Student: Which surface of the target, dUTP diphosphatase from Corynebacterium flavescens, does this 66-residue minibinder cover?

The target sequence is: MPPMQVKYKALSDRTIPPRRAHEDDAGTDLGLPRGIRVPVGGTVTADLEIAVAVPKGCGGFVLPRSSTGFKYDCSLSNTVGVIDSGYRGSIKIKIRNNGDKPAVFERGQYLVQMIILPIITTSWAEVEALDATARDTAGFGSSGL

The starting binder is: MNWTPEEKALRRELKKLLRRVIRRAKRNGDSPNAIAIFQRILAGVDPENTIPIEAYYKLFKKALSQ

Modelled complex:
């Protein structure tokens, strides 16, 4: 099957075009438009200067490429970055340096990948009434499932 | 739903991974929206909501190895 097309917008002249990691991989590599330096024990937010139109019914999941820590002991501060299908802002990543040397990443390096997967999405709408019945509000009071 | 033993085992493992992901996300201070999405995926592992189980297993296994 041909791959599903995902639209993106370069938000600057420096945006790195997304790259497929491998033909068989689910992930698409996202590149650094500008070099960054992450001091020892520090955390830096890097703007990838790219907006991605995640399809409805899907989520975009941002995680390190397997080689991100090869030369440096760095990690993403999030467990997994999550891009909602309605999000049109720039993708930003937050990189923590767990190593004992400053980490330098250059323009054009692909530090993260995005994997797009189907999710069950819900929307919530406030209404004045749920039914024409008596107001039954018993049992609803937590933010969890 | 009549899943094979392999499918049952993979679903069980994915639930374990997702519970670990949610715990880590809470410790890390991940956004409430991200945590809610992880919880929604966990709820969809069982039969009434079909999700790509193997793809999510690979994703979250990779996420926890970071």
């Amino acid at each position: 099957m041909p791959p599903m097309q995902v639209k993106y917008k370069a938000l600057s002249d420096r945006t790195i075009p997304p790259r497929r990691a491998h033909e068989d991989d689910a992930g698409t590599d996202l590149g650094l438009p500008r070099g960054i330096r992450v001091p020892v024990g520090g955390t830096v937010t890097a703007d990838l200067e790219i907006a991605v139109a995640v399809p409805k019914g899907c989520g975009g999941f941002v995680l390190p490429r397997s080689s991100t820590g090869f030369k440096y002991d760095c990690s993403l501060s999030n467990t997994v970055g999550v891009i909602d299908s309605g999000y049109r802002g720039s993708i930003k990543i937050k990189i923590r340096n767990n190593g004992d040397k400053p980490a330098v990443f250059e323009r054009g390096q692909y530090l993260v990948q995005m994997i797009i997967l189907p999710i069950i999405t819900t929307s919530w709408a406030e209404v004045e009434a749920l039914d024409a019945t008596a107001r039954d509000t018993a049992g609803f009071g937590s933010s969890g499932l | 739903m009549n899943w094979t033993p392999e499918e049952k085992a993979l679903r069980r493992e994915l639930k374990k991974l997702l519970r670990r992901v949610i715990r880590r996300a809470k410790r890390n201070g991940d956004s409430p929206n991200a945590i809610a999405i992880f919880q929604r995926i966990l709820a969809g592992v069982d039969p009434e909501n079909t999700i790509p189980i193997e793809a999510y297993y690979k994703l979250f296994k990779k996420a926890l190895s970071q």

Tutor: It covers a hydrophobic face formed by the target's strand residues Phe61, Leu63, Val80, Val82, Ile115, Leu117 and Pro118, along with loops carrying Thr79 and Ile120. The binder's second and third helices lie on the strands, while its first helix and the following loop hydrogen-bond to Thr79. All structures and outcomes here are computed predictions, not measurements. The starting binder is the current lead until a design improves on it, and only then are changes carried forward.

Student: Could Ala34Val+Ile41Met+Leu59Gly cost the binder some of its grip?

Tutor: Yes, the predicted grip loosens greatly, and no reliable pose emerges. In the current lead, Ala34 rests on target Val82, Ile41 on Phe61 and Ile119, and Leu59 on Phe61 and Ile115. Glycine removes a central side chain and tends to weaken helices, making it a plausible culprit.

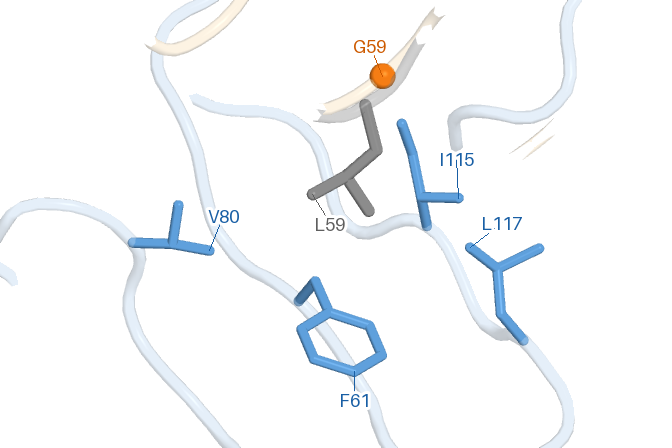
Leu59Gly is laid onto the earlier pose, with the old residue gray, the new one orange and target Phe61, Val80, Ile115 and Leu117 blue. These views use one predicted model apiece and draw its polar contacts as dashes; the description keeps to bonds found in a majority of the models.

Student: Is Ile37Met+Pro52Phe an upgrade over the current lead?

Tutor: No, it's a predicted downgrade. In the second helix, Met37 keeps isoleucine's contacts with target Phe61 and Val82 and adds Ile119. In the third, Phe52 meets target Pro118 as proline does. These contacts don't explain the decline.

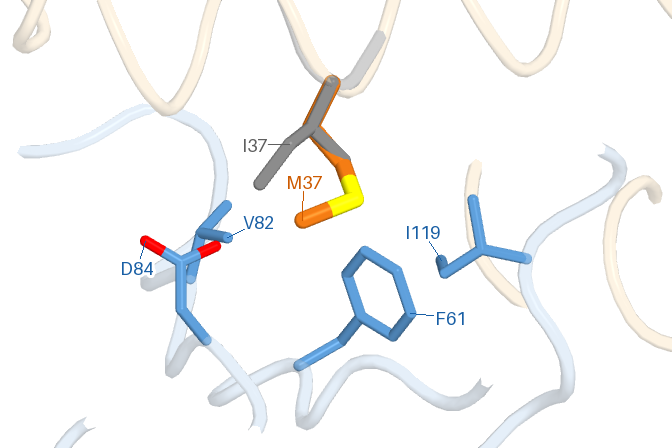
Ile37Met appears beside target Phe61, Val82, Asp84 and Ile119.

Student: Would Ala25Asp+Arg40Tyr+Asn49Asp hurt how this binder sticks?

Tutor: Yes, it's predicted to hurt badly, leaving the binder's placement uncertain. Ala25's backbone ordinarily hydrogen-bonds to target Thr79, Arg40 grazes Ile120 and Thr121, and Asn49 leans on Ile120. Carboxylates are costly to shield from water, which may count against both aspartates.

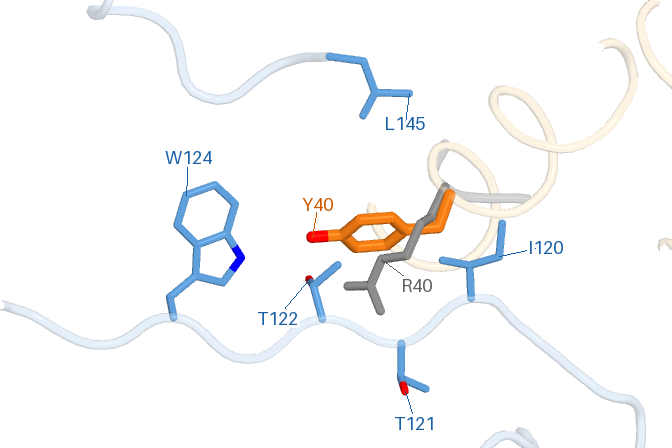
Arg40Tyr is laid onto the earlier pose near target Ile120, Thr121 and Thr122.

Student: Could Asn33Gln+Arg40Lys+Pro52Asp weaken the grip?

Tutor: Yes, the modelled grip weakens sharply. Lys40 settles against target Ile119, but Gln33 loses asparagine's hydrogen bond to target Asp84, and Asp52 gives up proline's contact with Pro118. A charged group probably makes a poor partner for that nonpolar ring.

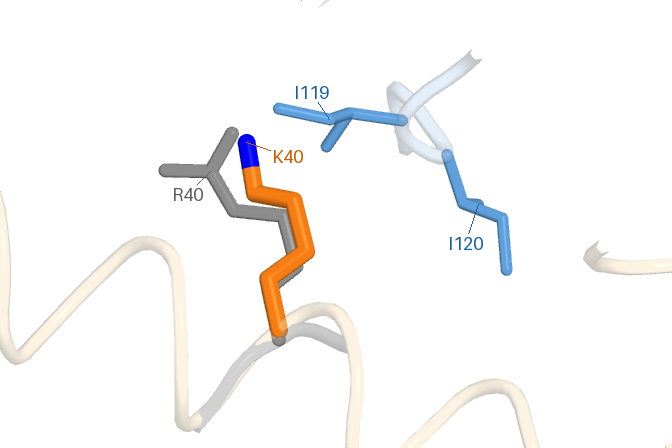
Arg40Lys is shown with target Ile119 and Ile120.

Student: Does Arg40Gln+Ala43Lys+Leu59Val improve on the current lead?

Tutor: No, predicted binding declines. Gln40 hydrogen-bonds to the backbone of target Ile120, and position 43 stays out of contact. Val59 keeps target Ile115 but trades Phe61 for Leu63, suggesting that valine is too short to span this hydrophobic patch.

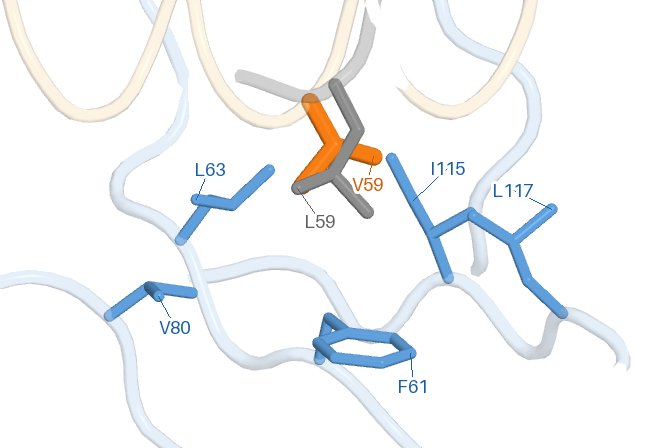
Leu59Val faces target Phe61, Leu63, Val80, Ile115 and Leu117.

Student: Would Glu48Leu+Asn49Pro+Pro52Tyr hurt binding?

Tutor: No, it's predicted to help, actually, and this design becomes the current lead. In the loop before the third helix, Glu48 has no lasting contact, whereas Leu48 lies against target Ile120, which position 49 releases. Tyr52 takes over proline's contact with target Pro118. Leucine and an aromatic ring plausibly suit this nonpolar edge, though the credit can't be divided among the changes.

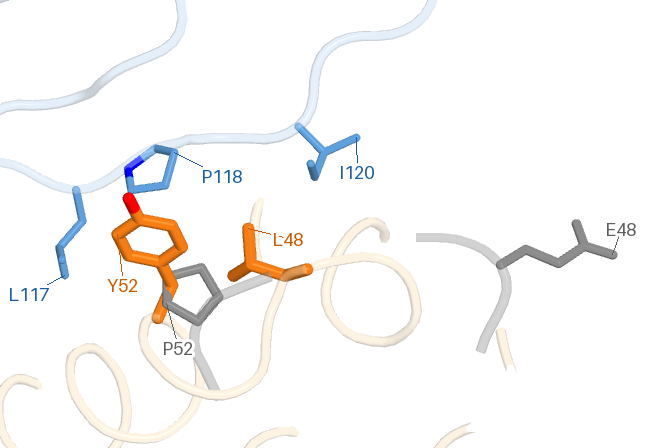
Pro52Tyr and Glu48Leu appear with target Leu117, Pro118 and Ile120.

Student: Could Asn28Asp+Ile37Gln+Leu48Gln cost it some grip?

Tutor: Yes, a great deal in the prediction, which yields no dependable pose. In the current lead, Asn28 hydrogen-bonds to target Thr79, Ile37 covers Val82, and Leu48 covers Ile120. The glutamines would offer polar amides to greasy partners, and aspartate lacks asparagine's side-chain hydrogen-bond donor. Any of these could matter.

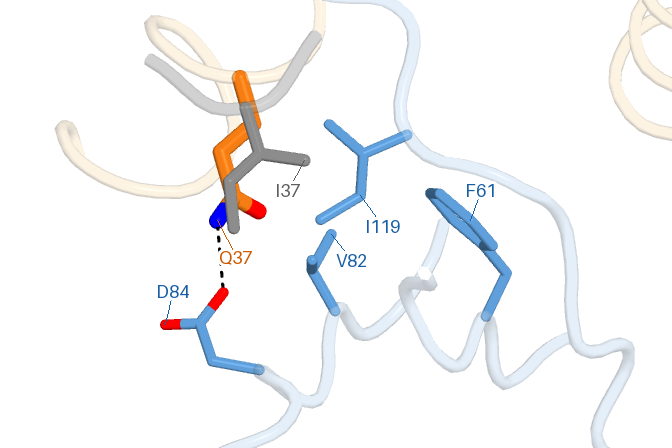
Ile37Gln is drawn near target Phe61, Val82, Asp84 and Ile119.

Student: Is Asp30Arg+Ala34Asn+Leu59Phe an upgrade?

Tutor: No, it's a steep predicted downgrade, with no trustworthy placement. The binder's loop residue Asp30 hydrogen-bonds to both backbone and side chain of target Thr79, an arrangement that long, positive arginine is unlikely to reproduce. Asn34 would bring polarity to target Val82, and Phe59 may crowd leucine's spot among Phe61, Val80 and Ile115.

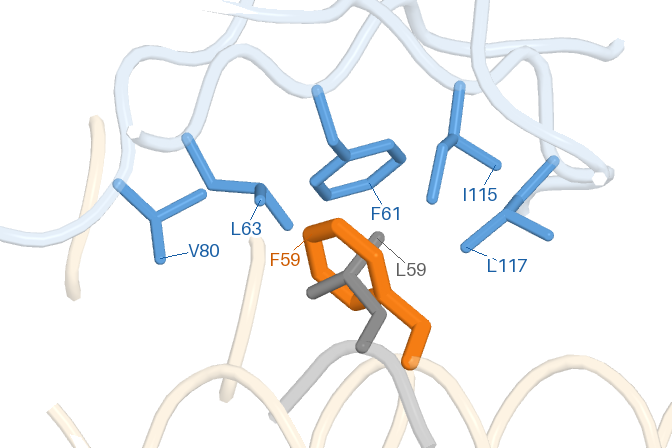
Leu59Phe is shown with target Phe61, Leu63, Val80, Ile115 and Leu117.

Student: Would Asn28Gln+Leu59Pro+Gln66Tyr make it stick less well?

Tutor: Yes, it's expected to hurt. Gln28 retains the bond to target Thr79 and adds one to Ser77's backbone. However, the binder's terminal Tyr66 loses glutamine's bond to Thr79's backbone, and Pro59 leaves target Phe61 and Val80, touching Leu63 and Ile115. Proline may also strain the third helix.

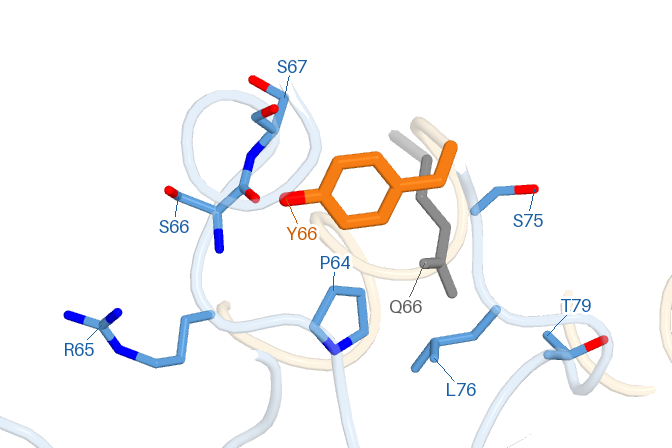
Gln66Tyr appears near target Pro64, Arg65, Ser66 and Thr79.

Student: Could Tyr56Trp+Ala63Asn+Gln66Leu loosen its hold?

Tutor: Yes, the computed hold is far looser, and the pose is unresolved. Tyr56 normally lies against target Phe61 and Leu117 while hydrogen-bonding to Pro118's backbone, a combination that bulkier tryptophan may not manage. Leu66 can't make glutamine's side-chain bond, and Asn63 adds polar bulk where alanine just brushes target Thr79 and Val80.

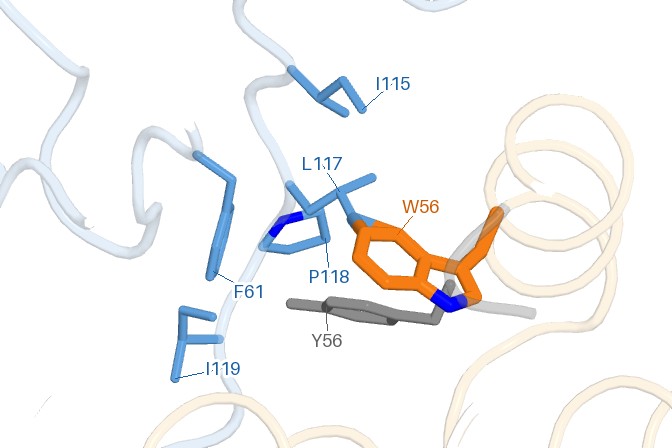
Tyr56Trp is drawn with target Phe61, Leu117 and Pro118.

Student: Is Ala25Ser+Pro49Asn+Tyr52Pro a step up from the current lead?

Tutor: No, it's a large predicted step down. Ser25 hydrogen-bonds to target Thr79, which alanine only skims in the current lead. Position 49 remains free and Pro52 still meets target Pro118, while binder Ile41 loses Ile119. Since 49 and 52 revert to their starting residues, Leu48 may not be enough by itself, but the serine clouds that inference.

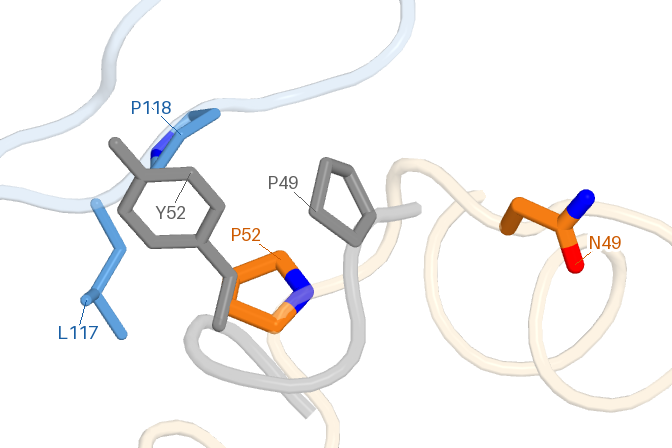
Tyr52Pro and Pro49Asn are shown with target Leu117 and Pro118.

Student: Would Phe38Glu+Arg40Tyr hurt how it sticks?

Tutor: Yes, severely, according to a prediction that settles on no clear pose. Phe38 in the second helix covers target Val80 and Val82, so glutamate would probably bury a charge against hydrocarbon. Arg40 only grazes target Ile119 and Thr121, though tyrosine there may share the blame.

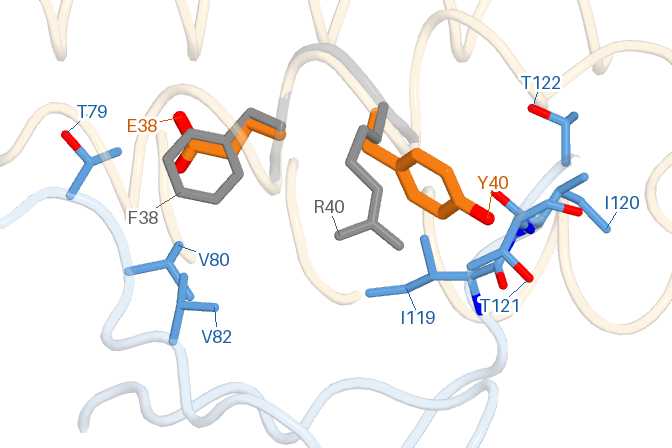
Arg40Tyr and Phe38Glu are laid onto the earlier pose near target Val80, Val82, Ile119 and Thr121.

Student: Could Ala25Val+Tyr56His cost the binder some grip?

Tutor: Yes, the predicted grip loosens greatly. His56 preserves tyrosine's contacts, including the backbone bond to target Pro118. Val25 only brushes target Asn78 and Thr79, yet binder Asn28 and Asp30 lose their bonds to Thr79, with Asp30 bonding to Asn78's backbone instead. Branched valine may disturb this network, although histidine's smaller, more polar ring could also contribute.

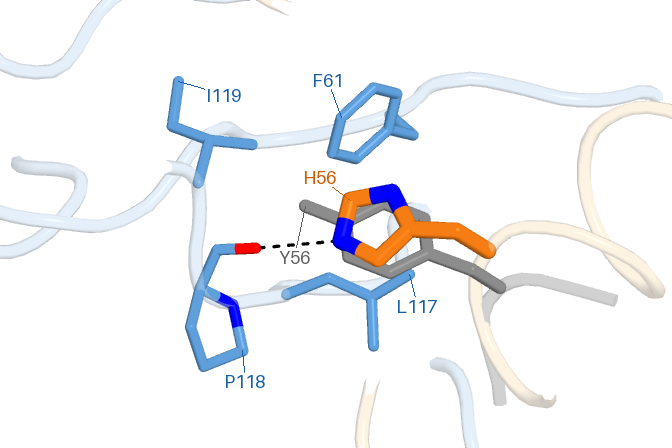
Tyr56His sits beside target Phe61, Leu117, Pro118 and Ile119.

Student: Is Ala34Val+Ile37Phe+Gly44Ser an upgrade?

Tutor: No, it's a major predicted downgrade. Val34 stays on target Val82, Phe37 spreads beyond Val82 to Phe61, Asp84 and Ile119, and Ser44 bonds to Ile120's backbone. Meanwhile, binder Asn28 loses its bond to target Thr79, and Asp30 lets go of Asn78 and Thr79's backbone. Extra bulk on the second helix may buy contacts at the expense of better ones.

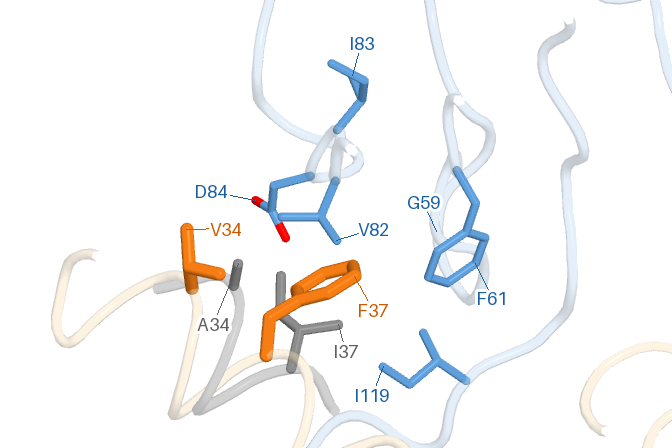
Ile37Phe and Ala34Val appear with target Phe61, Val82, Asp84 and Ile119.

Student: Would Asp30Tyr+Ala55Val+Gln66Tyr harm binding?

Tutor: Yes, the predicted harm is large, and the binder can't be placed with confidence. Asp30 and Gln66 both hydrogen-bond to target Thr79, so replacing them together may release that loop. Val55 also puts a branched residue, less comfortable in helices, where alanine meets target Leu117.

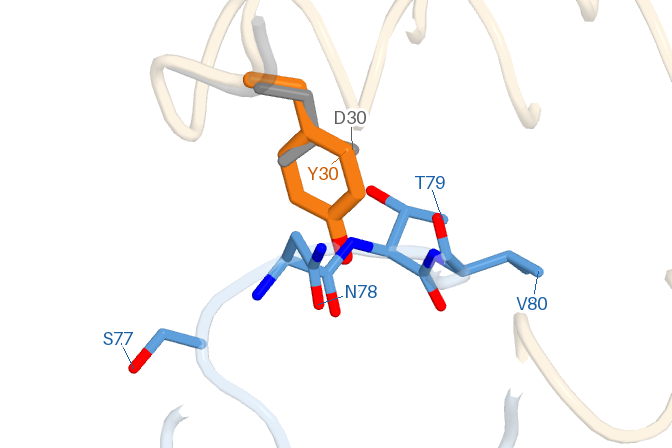
Asp30Tyr is laid onto the earlier pose by target Ser77, Asn78, Thr79 and Val80.

Student: Could Phe38Met+Tyr56Arg+Lys62Leu weaken its hold?

Tutor: Yes, the modelled hold weakens drastically, without a credible pose. The binder gives up the ring covering target Val80 and Val82 and the ring against Phe61 and Leu117, where arginine's charge seems ill suited. Whether Leu62 could improve on lysine's contact with target Leu63 is impossible to tell here.

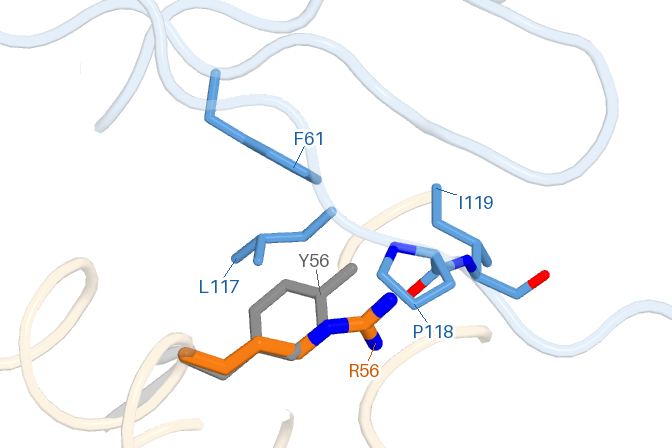
Tyr56Arg is laid onto the earlier pose near target Phe61, Leu117, Pro118 and Ile119.

Student: Is Arg24Tyr+Tyr52Phe+Lys58Leu an upgrade over the current lead?

Tutor: No, it's a computed downgrade. Tyr24 stays against target Thr79 and Phe52 against Pro118, while Leu58 loses lysine's faint contact with the target's Asp24. Binder Asn28 switches its bond from target Thr79 to Ser77's backbone, and Gln66 leaves Pro64. That shift or a lost charge attraction could be responsible, so this doesn't establish a need for Tyr52's hydroxyl.

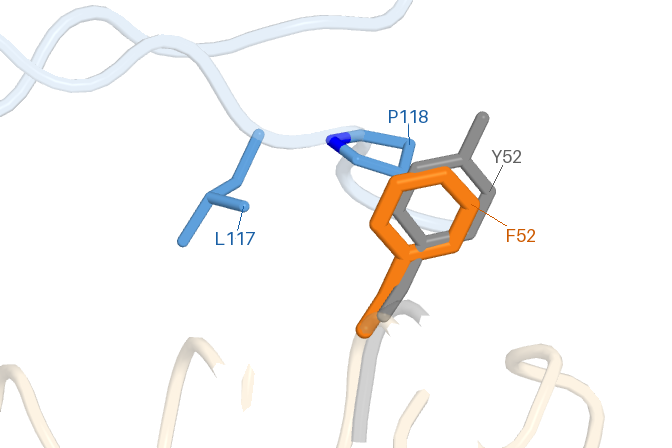
Tyr52Phe is drawn beside target Leu117 and Pro118.

Student: Would Pro47Leu+Lys62Phe hurt how it sticks?

Tutor: No, it's expected to help, and both changes join the current lead. Leu47, ending the second helix, keeps proline's contact with target Ile120. Where Lys62 meets only target Leu63, Phe62 also reaches Pro64 and Ser66, and binder Ile37 regains Phe61. The broad ring plausibly covers this edge better than flexible lysine, though leucine may contribute too.

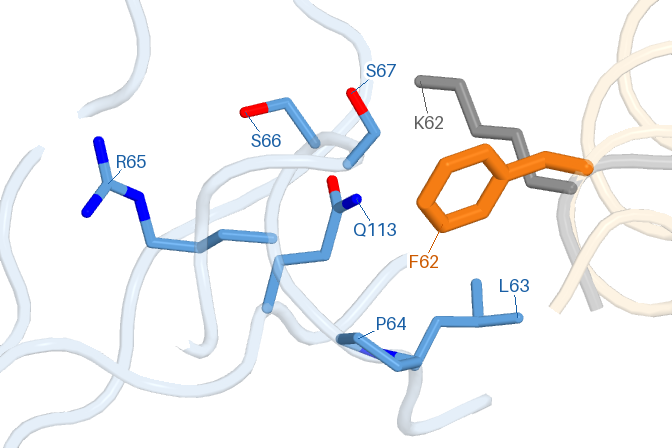
Lys62Phe is shown with target Leu63, Pro64, Ser66 and Gln113.

Student: Could Ile37Thr+Ala55Gln+Leu59Met cost it some grip?

Tutor: No, the predicted grip tightens, making this the current lead. Met59 keeps target Phe61, Leu63 and Ile115 and exchanges Val80 for Leu117, which Gln55 touches as alanine does. Smaller Thr37 holds target Phe61 and Val82 but drops Ile119, and binder Gln66 leaves Pro64. Flexible methionine may fit the strands better, but the contacts don't clearly explain the gain.

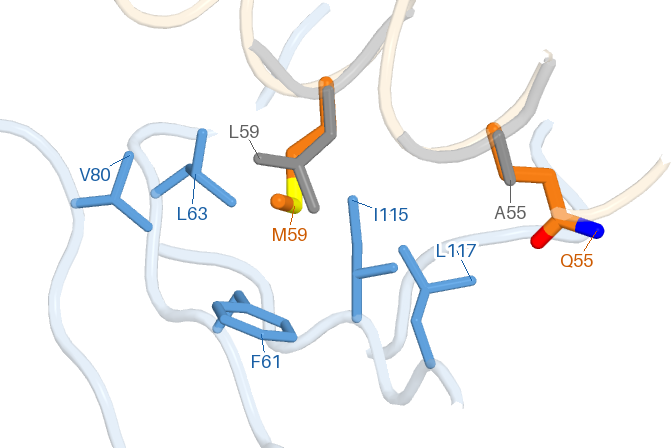
Leu59Met and Ala55Gln appear with target Phe61, Leu63, Ile115 and Leu117.

Student: Which design is best overall?

Tutor: That one, which combines Ile37Thr+Pro47Leu+Glu48Leu+Asn49Pro+Pro52Tyr+Ala55Gln+Leu59Met+Lys62Phe. It is predicted to bind far better than the starting binder, with a confidently modelled interface.

Its sequence is: MNWTPEEKALRRELKKLLRRVIRRAKRNGDSPNAIATFQRILAGVDLLPTIYIEQYYKMFKFALSQ

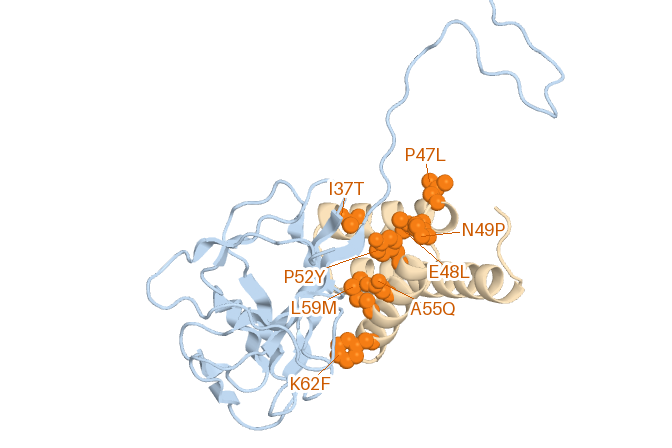
The whole complex shows the target in pale blue and the binder in pale orange, with side chains that differ from the start as orange spheres.

Student: So what does this target want from a binder?

Tutor: The predictions favor a hydrophobic center: binder Phe38 over target Val80 and Val82, Ile41 on Phe61 and Ile119, Tyr56 bonding to Pro118's backbone, and a long nonpolar residue such as Met59 reaching Phe61 and Ile115. At the edges, they favor the binder's Leu47 and Leu48 around target Ile120, Tyr52 on Pro118, and Phe62 across Leu63 and Pro64. They also favor keeping short polar side chains, with binder Asn28 and Asp30 bonded to target Thr79 and Asn33 to Asp84.

Designs fare worse in the predictions when they enlarge binder Ala25 or Ala34, put long or bulky residues at 37, introduce charge at 38 or 56, shorten 59, or disturb the bonds to target Thr79. Because the changes come in groups, each of these preferences remains an inference.